# Mutating a nanobody against a Trypanosomatidae BolA-like protein

Target, a BolA-like protein from Trypanosomatidae: MSSIQNTIVSRIHEAFQPAELEVTEISAEEAKYNVRIVSAAFADVPLIQRHRMVNDLFGEELRSGTIHALSISAKPPPS

Starting nanobody, numbered sequentially along the chain: QVQLVESGGGLVQAGASLRLSCAASGSSIDSDDSQFGWYRQAPGKQRELVAAISSGGSSTNYADSVKGRFTISRDRAKNMVYLQMNSLKPEDTAVYYCNFELRRSKLLRFSWGQGTQVTVSS

Backbone model:
Amino acid sequence: MSSIQNTIVSRIHEAFQPAELEVTEISAEEAKYNVRIVSAAFADVPLIQRHRMVNDLFGEELRSGTIHALSISAKPPPS
Amino acid sequence: QVQLVESGGGLVQAGASLRLSCAASGSSIDSDDSQFGWYRQAPGKQRELVAAISSGGSSTNYADSVKGRFTISRDRAKNMVYLQMNSLKPEDTAVYYCNFELRRSKLLRFSWGQGTQVTVSS
């Protein structure tokens, strides 16, 4: 389990208080990760804005390459 | 996927006891690399861990503020997780959430229930 996965979990949990969170390390060597987030924070938020909200949490890591690629699934809870 | 449904919350007087229940369902809830927990969130505060128990039931962990007063337990046959809360104080007032977490080398998965309100009057 990488420290990057733990960082991703902590930051998403603090920012979005999700009902469901899944973090997958696709490749540690290539610094590629996938996140699946279910949170009320995404209710009535357009998909492009949801991705922006998540990417903004990791702006520094994406710029530095600590996270090279982050695949995002961000959805509100079922109504 | 794991579904969690809390129950047992309510309004009680300081010094009273209350038992919270969490019905858990889904795959992998008995795996060696998973655990259940109770979190709480008081008005204006962030959600905090209260207690955790391994899915096998042998390992427990408690926040300092509840040690000696709260007990987490698991009935594996019934897929239930319990939080026995004794000597309740007004500062224990919060919404209590049941939580499940799975930690594998390349996969971290978390679920939280909808919460149950506990209110402790002075």

All structures and binding effects here are model predictions, and experiments might show something different.

## Candidate 1: L108I

Binder Leu108, in CDR3, packs against target Met1, Gln5 and Val9 and makes a backbone hydrogen bond with Val23. L108I leaves predicted affinity about where it is, so the starting design remains the parent. Isoleucine loses Met1 but keeps the rest, suggesting that a similarly sized hydrophobe serves equally well.

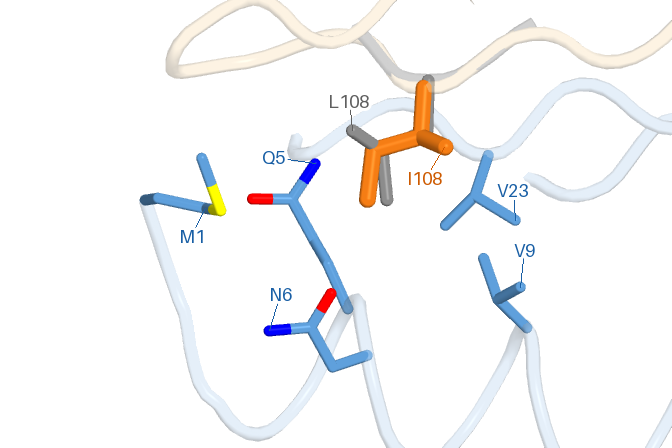
L108I with target Met1, Gln5, Asn6, Val9 and Val23, showing the old side chain in gray, the new in orange and target residues in blue. Here and below, any dashes link polar atoms that lie close in one sampled model; a bond that most other predictions lack is treated as absent in the text.

## Candidate 2: R103W

Binder Arg103, in CDR3, lies against target Met1. Of the parent and the R103W variant, the parent is predicted to bind far better. The variant has no reliable placement on the target, so its contacts cannot explain the loss.

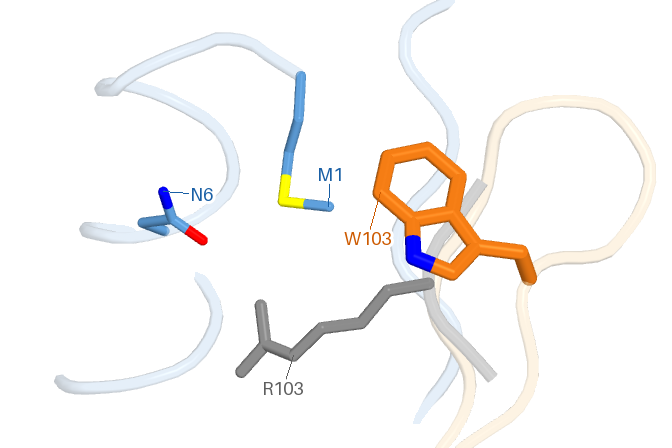
R103W overlaid on the parent's pose, with target Met1 and Asn6.

## Candidate 3: R109P

Binder Arg109, in CDR3, forms a salt bridge with target Glu22. The computed outcome of R109P is a large loss, and no dependable complex emerges. Proline removes the charge and, perhaps more importantly, constrains a backbone whose neighbors on both sides pair with a target strand.

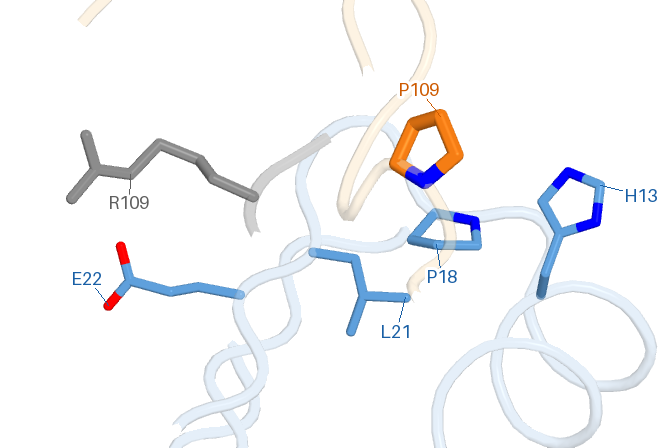
R109P overlaid on the parent's pose, with target His13, Pro18, Leu21 and Glu22.

## Candidate 4: R103V

Valine replaces the binder arginine that touches target Met1. The variant is expected to bind much less tightly than the parent. Its docking is uncertain; possibly a short, uncharged side chain cannot reproduce arginine's reach or polarity.

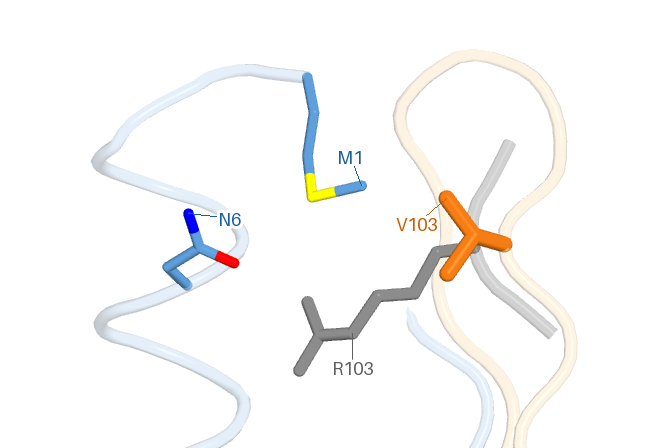
R103V overlaid on the parent's pose, with target Met1 and Asn6.

## Candidate 5: R103Y

Tyrosine takes the place of binder Arg103 beside target Met1. The change hurts predicted binding badly, again without a trustworthy pose. Aromatic and aliphatic replacements both fare poorly, hinting that arginine's charge or flexibility matters.

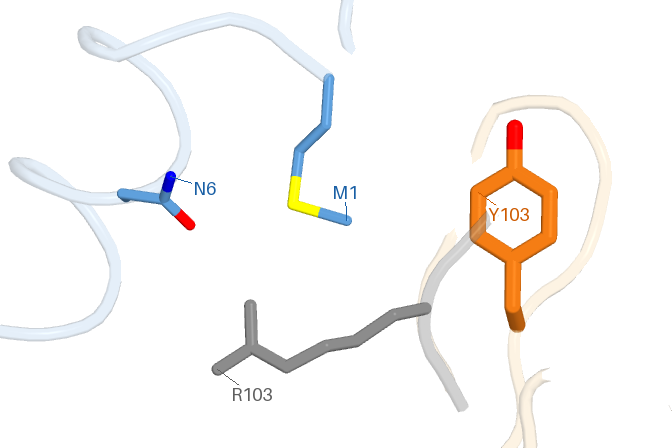
R103Y overlaid on the parent's pose, with target Met1 and Asn6.

## Candidate 6: L108T

Threonine puts a hydroxyl where binder Leu108 meets target Met1, Gln5 and Val9. L108T sharply weakens modelled affinity. Thr108 still touches Met1 and Val9 and adds a hydrogen bond to Gln5, while binder Trp112 loses target Pro18. The polar gain probably cannot repay the reduced hydrophobic bulk.

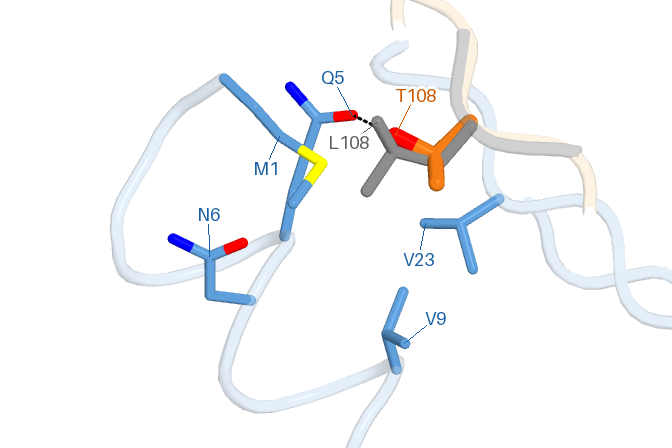
L108T with target Met1, Gln5, Asn6, Val9 and Val23.

## Candidate 7: F110V

Binder Phe110, in CDR3, rests on target Val9 and Leu21 and pairs with the Leu21 backbone. Between parent and variant, the prediction favors the parent. Val110 keeps the backbone bond but loses the packing, and a new hydrogen bond from binder Arg47 to target His13 apparently does not compensate.

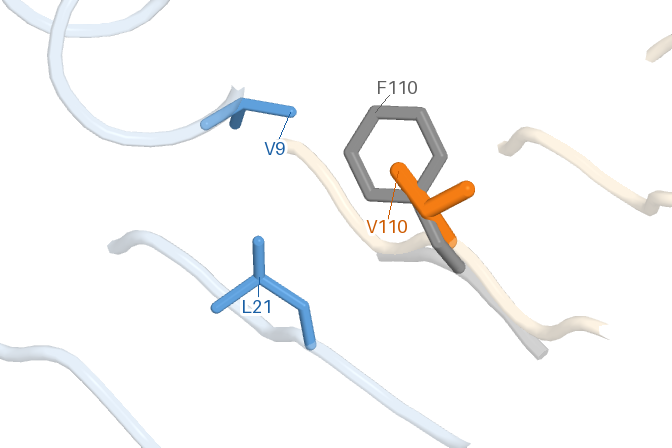
F110V with target Val9 and Leu21.

## Candidate 8: F110A

Alanine removes the binder ring that contacts target Val9 and Leu21. The predicted outcome is an improvement, and F110A becomes the parent. Ala110 keeps only the backbone bond, but the binder framework gains contacts: Tyr39 meets target His13, and Arg47 lies against Gln17 and hydrogen-bonds to the Pro18 backbone. Valine also gives up the ring's packing, so the benefit may require a side chain small enough to let the framework approach.

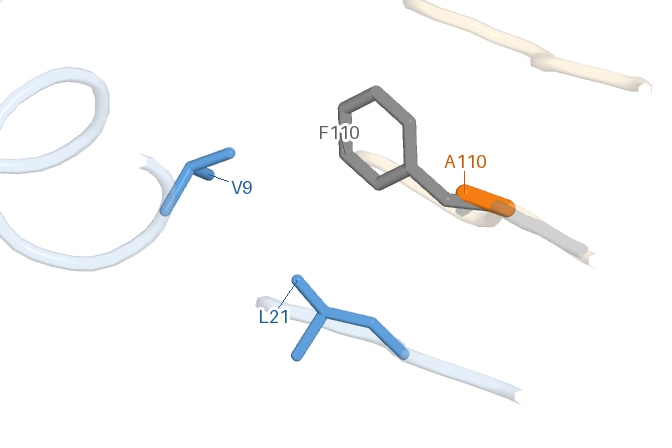
F110A with target Val9 and Leu21.

## Candidate 9: L108F

In the new parent, binder Leu108 contacts target Met1, Val9 and Leu21. The L108F variant should bind more tightly, according to the prediction, and is carried forward with F110A. Phe108 touches the same residues and keeps the backbone bond to target Val23. Its ring plausibly fills this hydrophobic patch more completely.

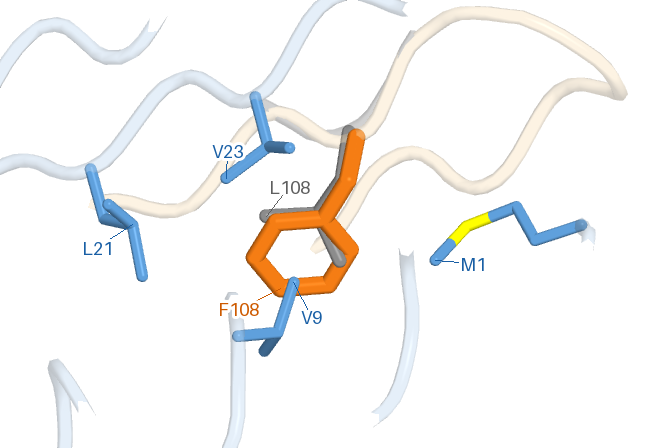
L108F with target Met1, Val9, Leu21 and Val23.

## Candidate 10: F108S

Serine replaces the binder ring covering target Met1, Val9 and Leu21. The change greatly hurts computed binding. Ser108 hydrogen-bonds to target Gln5 but abandons the patch, and binder Arg47 loses its bonds to target His13 and Pro18. As with threonine, a hydroxyl seems a poor trade for nonpolar surface.

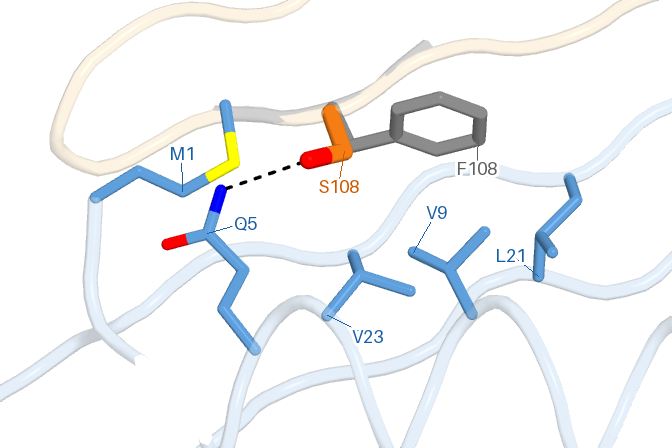
F108S with target Met1, Gln5, Val9, Leu21 and Val23.

## Candidate 11: A110P

Binder Ala110 engages target Leu21 through the backbone alone. A110P severely weakens predicted affinity and yields no convincing pose. Proline lacks an amide hydrogen and restricts the backbone, which likely disrupts strand pairing.

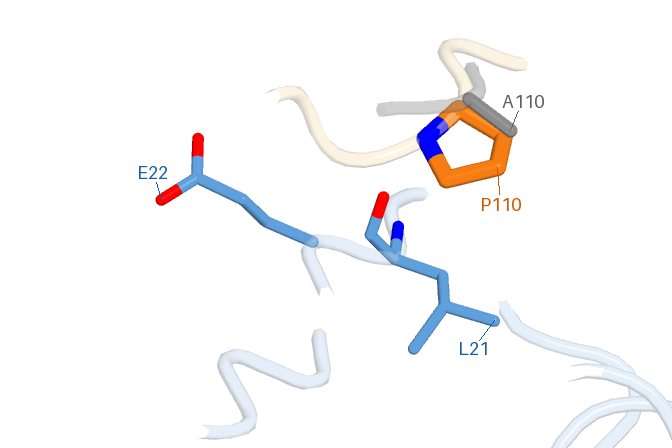
A110P overlaid on the parent's pose, with target Leu21 and Glu22.

## Candidate 12: F108A

Binder Phe108, seated on target Met1, Val9 and Leu21, is trimmed to a methyl group. Of the two designs, the parent is the better predicted binder by far. Ala108 retains only the backbone bond to target Val23, and binder Arg47 again loses its hydrogen bonds. This position appears to need size as well as nonpolar character.

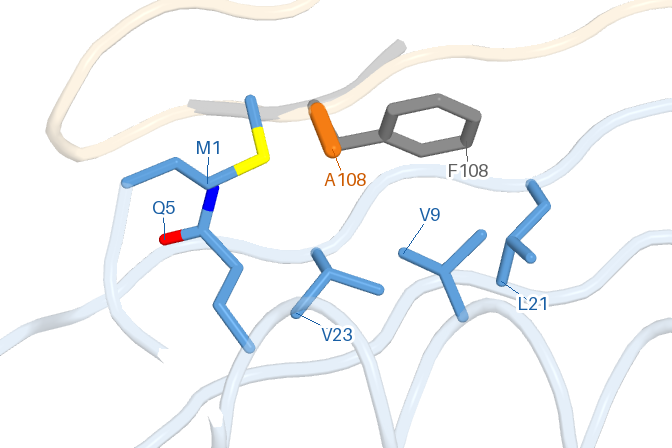
F108A with target Met1, Gln5, Val9, Leu21 and Val23.

## Candidate 13: F108R

Arginine brings a long, charged side chain to binder Phe108's site on target Met1, Val9 and Leu21. The modelled result is a large loss. Arg108 reaches Met1 and Val9 and hydrogen-bonds to target Asn6, but misses Leu21. Placing charge against a hydrophobic patch is probably costly.

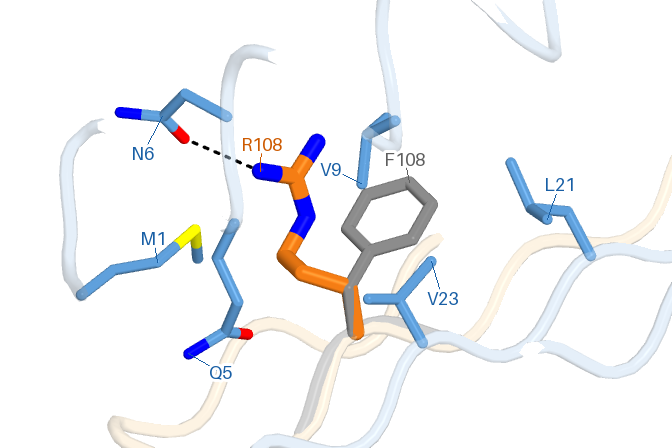
F108R with target Met1, Gln5, Asn6, Val9, Leu21 and Val23.

## Candidate 14: R103V

Binder Arg103 still touches target Met1 in the F110A+L108F parent. Here the R103V variant is expected to bind far less tightly. Val103 makes no consistent target contact, and binder Tyr39 and Arg47 lose interactions around target His13 and Gln17. These distant effects suggest that Arg103 helps position the binder.

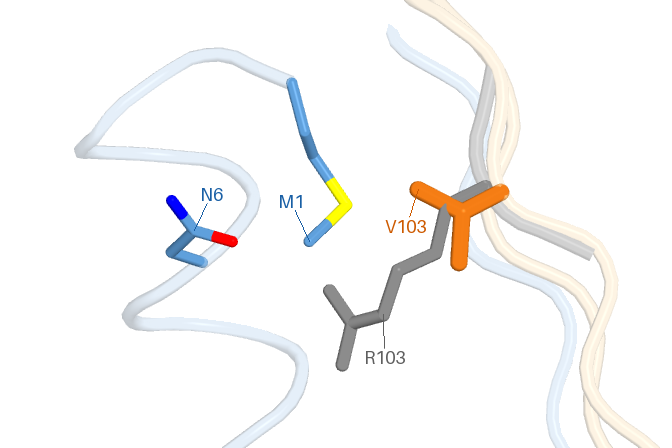
R103V with target Met1 and Asn6.

## Candidate 15: K106P

Binder Lys106, in CDR3, lies against target Glu25 and pairs with its backbone. K106P hurts predicted binding substantially. Pro106 keeps both interactions, and a backbone bond to target Gln5 shifts to it from binder Ser105, while binder Arg103 leaves target Met1. Loop distortion or the loss of positive charge beside Glu25 could be responsible.

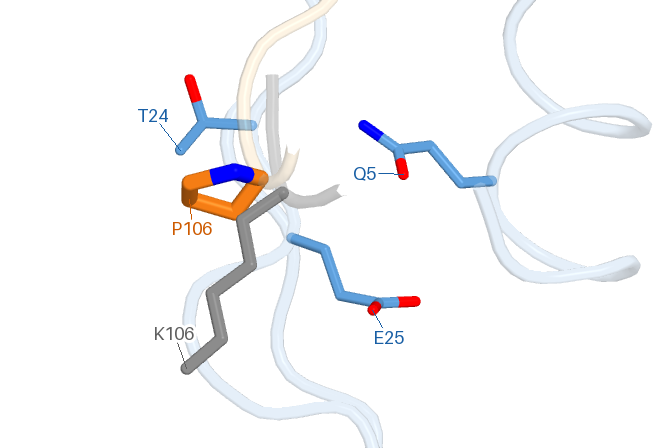
K106P with target Gln5, Thr24 and Glu25.

## Candidate 16: R109Y

Tyrosine replaces binder Arg109, the salt-bridge partner of target Glu22. R109Y leaves computed affinity essentially unchanged, and the parent stays. Tyr109 instead packs against and hydrogen-bonds to target Glu20. The salt bridge thus looks replaceable, which points to the backbone as proline's main problem here.

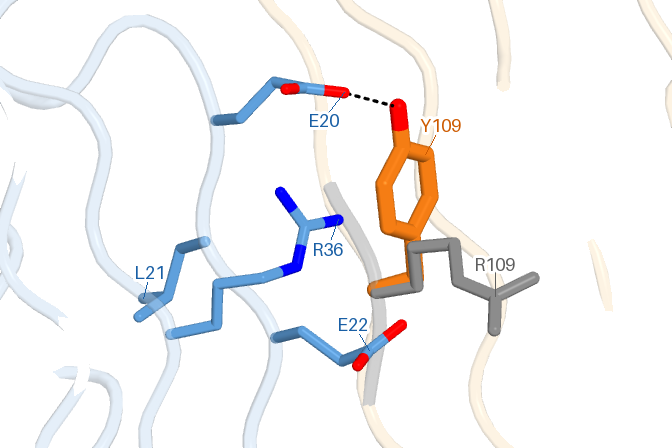
R109Y with target Glu20, Leu21, Glu22 and Arg36.

## Candidate 17: S105Q

Binder Ser105, in CDR3, hydrogen-bonds through its backbone to target Gln5. Neither parent nor variant is the clearly better predicted binder, so serine is retained. Gln105 only grazes target Met1 and Gln5, suggesting that this side chain contributes little.

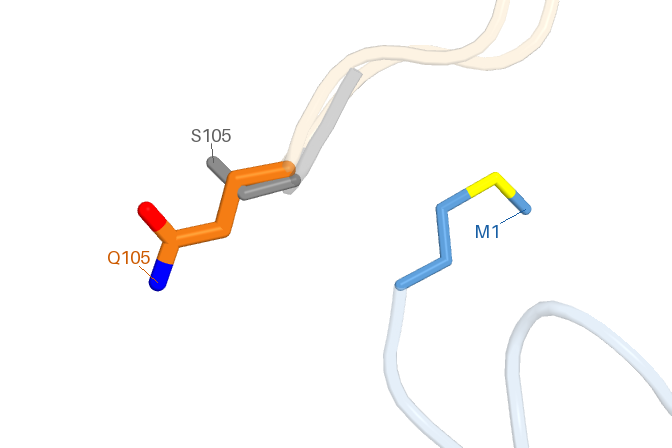
S105Q with target Met1.

## Candidate 18: A110I

Isoleucine enlarges binder Ala110, which pairs with the backbone of target Leu21. The predicted outcome is a heavy loss. Ile110 adds packing on Leu21, but binder Tyr39 and Arg47 both lose target His13. Together with valine's result, this suggests that β-branched side chains fit poorly, here perhaps by holding the framework away.

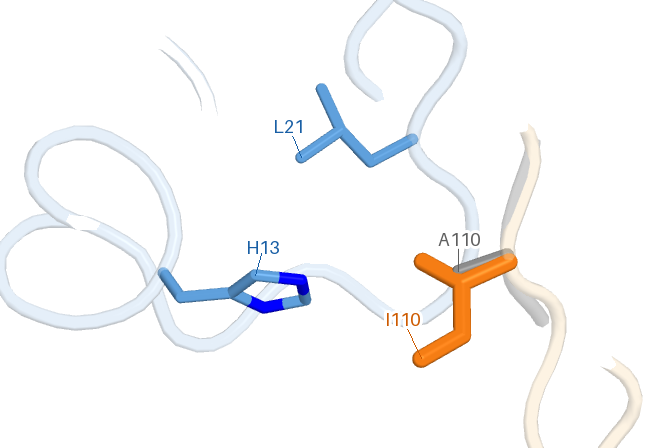
A110I with target His13 and Leu21.

## Candidate 19: L107I

Binder Leu107, in CDR3, rests against target Glu22. The L107I variant is expected to bind about as well as the parent and is not adopted. Ile107 preserves the contact, so the exact branching probably matters little.

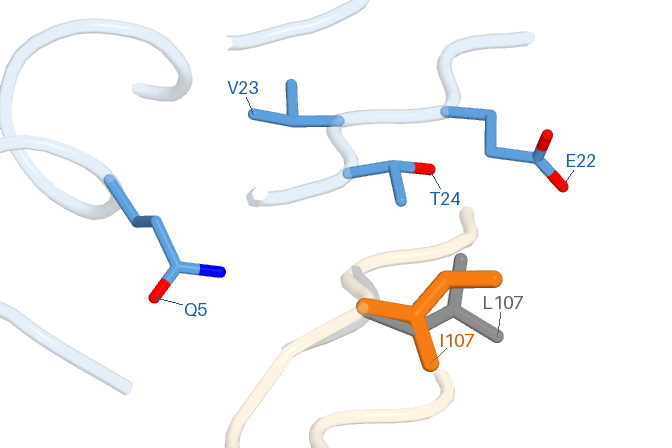
L107I with target Gln5, Glu22, Val23 and Thr24.

## The final design: F110A+L108F

The best design overall is F110A+L108F, predicted to bind far better than the start and with a confidently modelled interface.

Final sequence: QVQLVESGGGLVQAGASLRLSCAASGSSIDSDDSQFGWYRQAPGKQRELVAAISSGGSSTNYADSVKGRFTISRDRAKNMVYLQMNSLKPEDTAVYYCNFELRRSKLFRASWGQGTQVTVSS

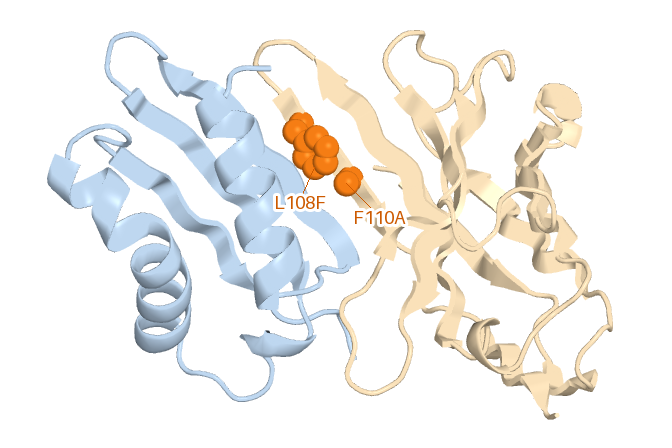
The final complex, with the target in pale blue, the binder in pale orange and the mutated side chains as orange spheres.

## What this target wants from a binder

The predictions favor a binder that runs alongside a target strand, with binder positions 106, 108, 110 and 112 making backbone hydrogen bonds to target Glu25, Val23, Leu21 and Ala19, respectively. Proline is disfavored at 106, 109 and 110.

Binder position 108 calls for a large hydrophobe over target Met1, Val9 and Leu21. Phenylalanine does best, tested alongside Ala110, while small, polar and charged residues do poorly even when they add hydrogen bonds. Position 110 favors alanine, and valine and isoleucine are best avoided. Alanine appears to let binder Tyr39, Gln41 and Arg47 engage the region of target His13, Gln17 and Pro18, next to binder Trp112.

The predictions also favor keeping binder Arg103, although its modest contact with target Met1 does not explain its importance. There is more freedom elsewhere in the binder: serine or glutamine at 105, leucine or isoleucine at 107, and arginine or tyrosine at 109, facing the target's glutamates.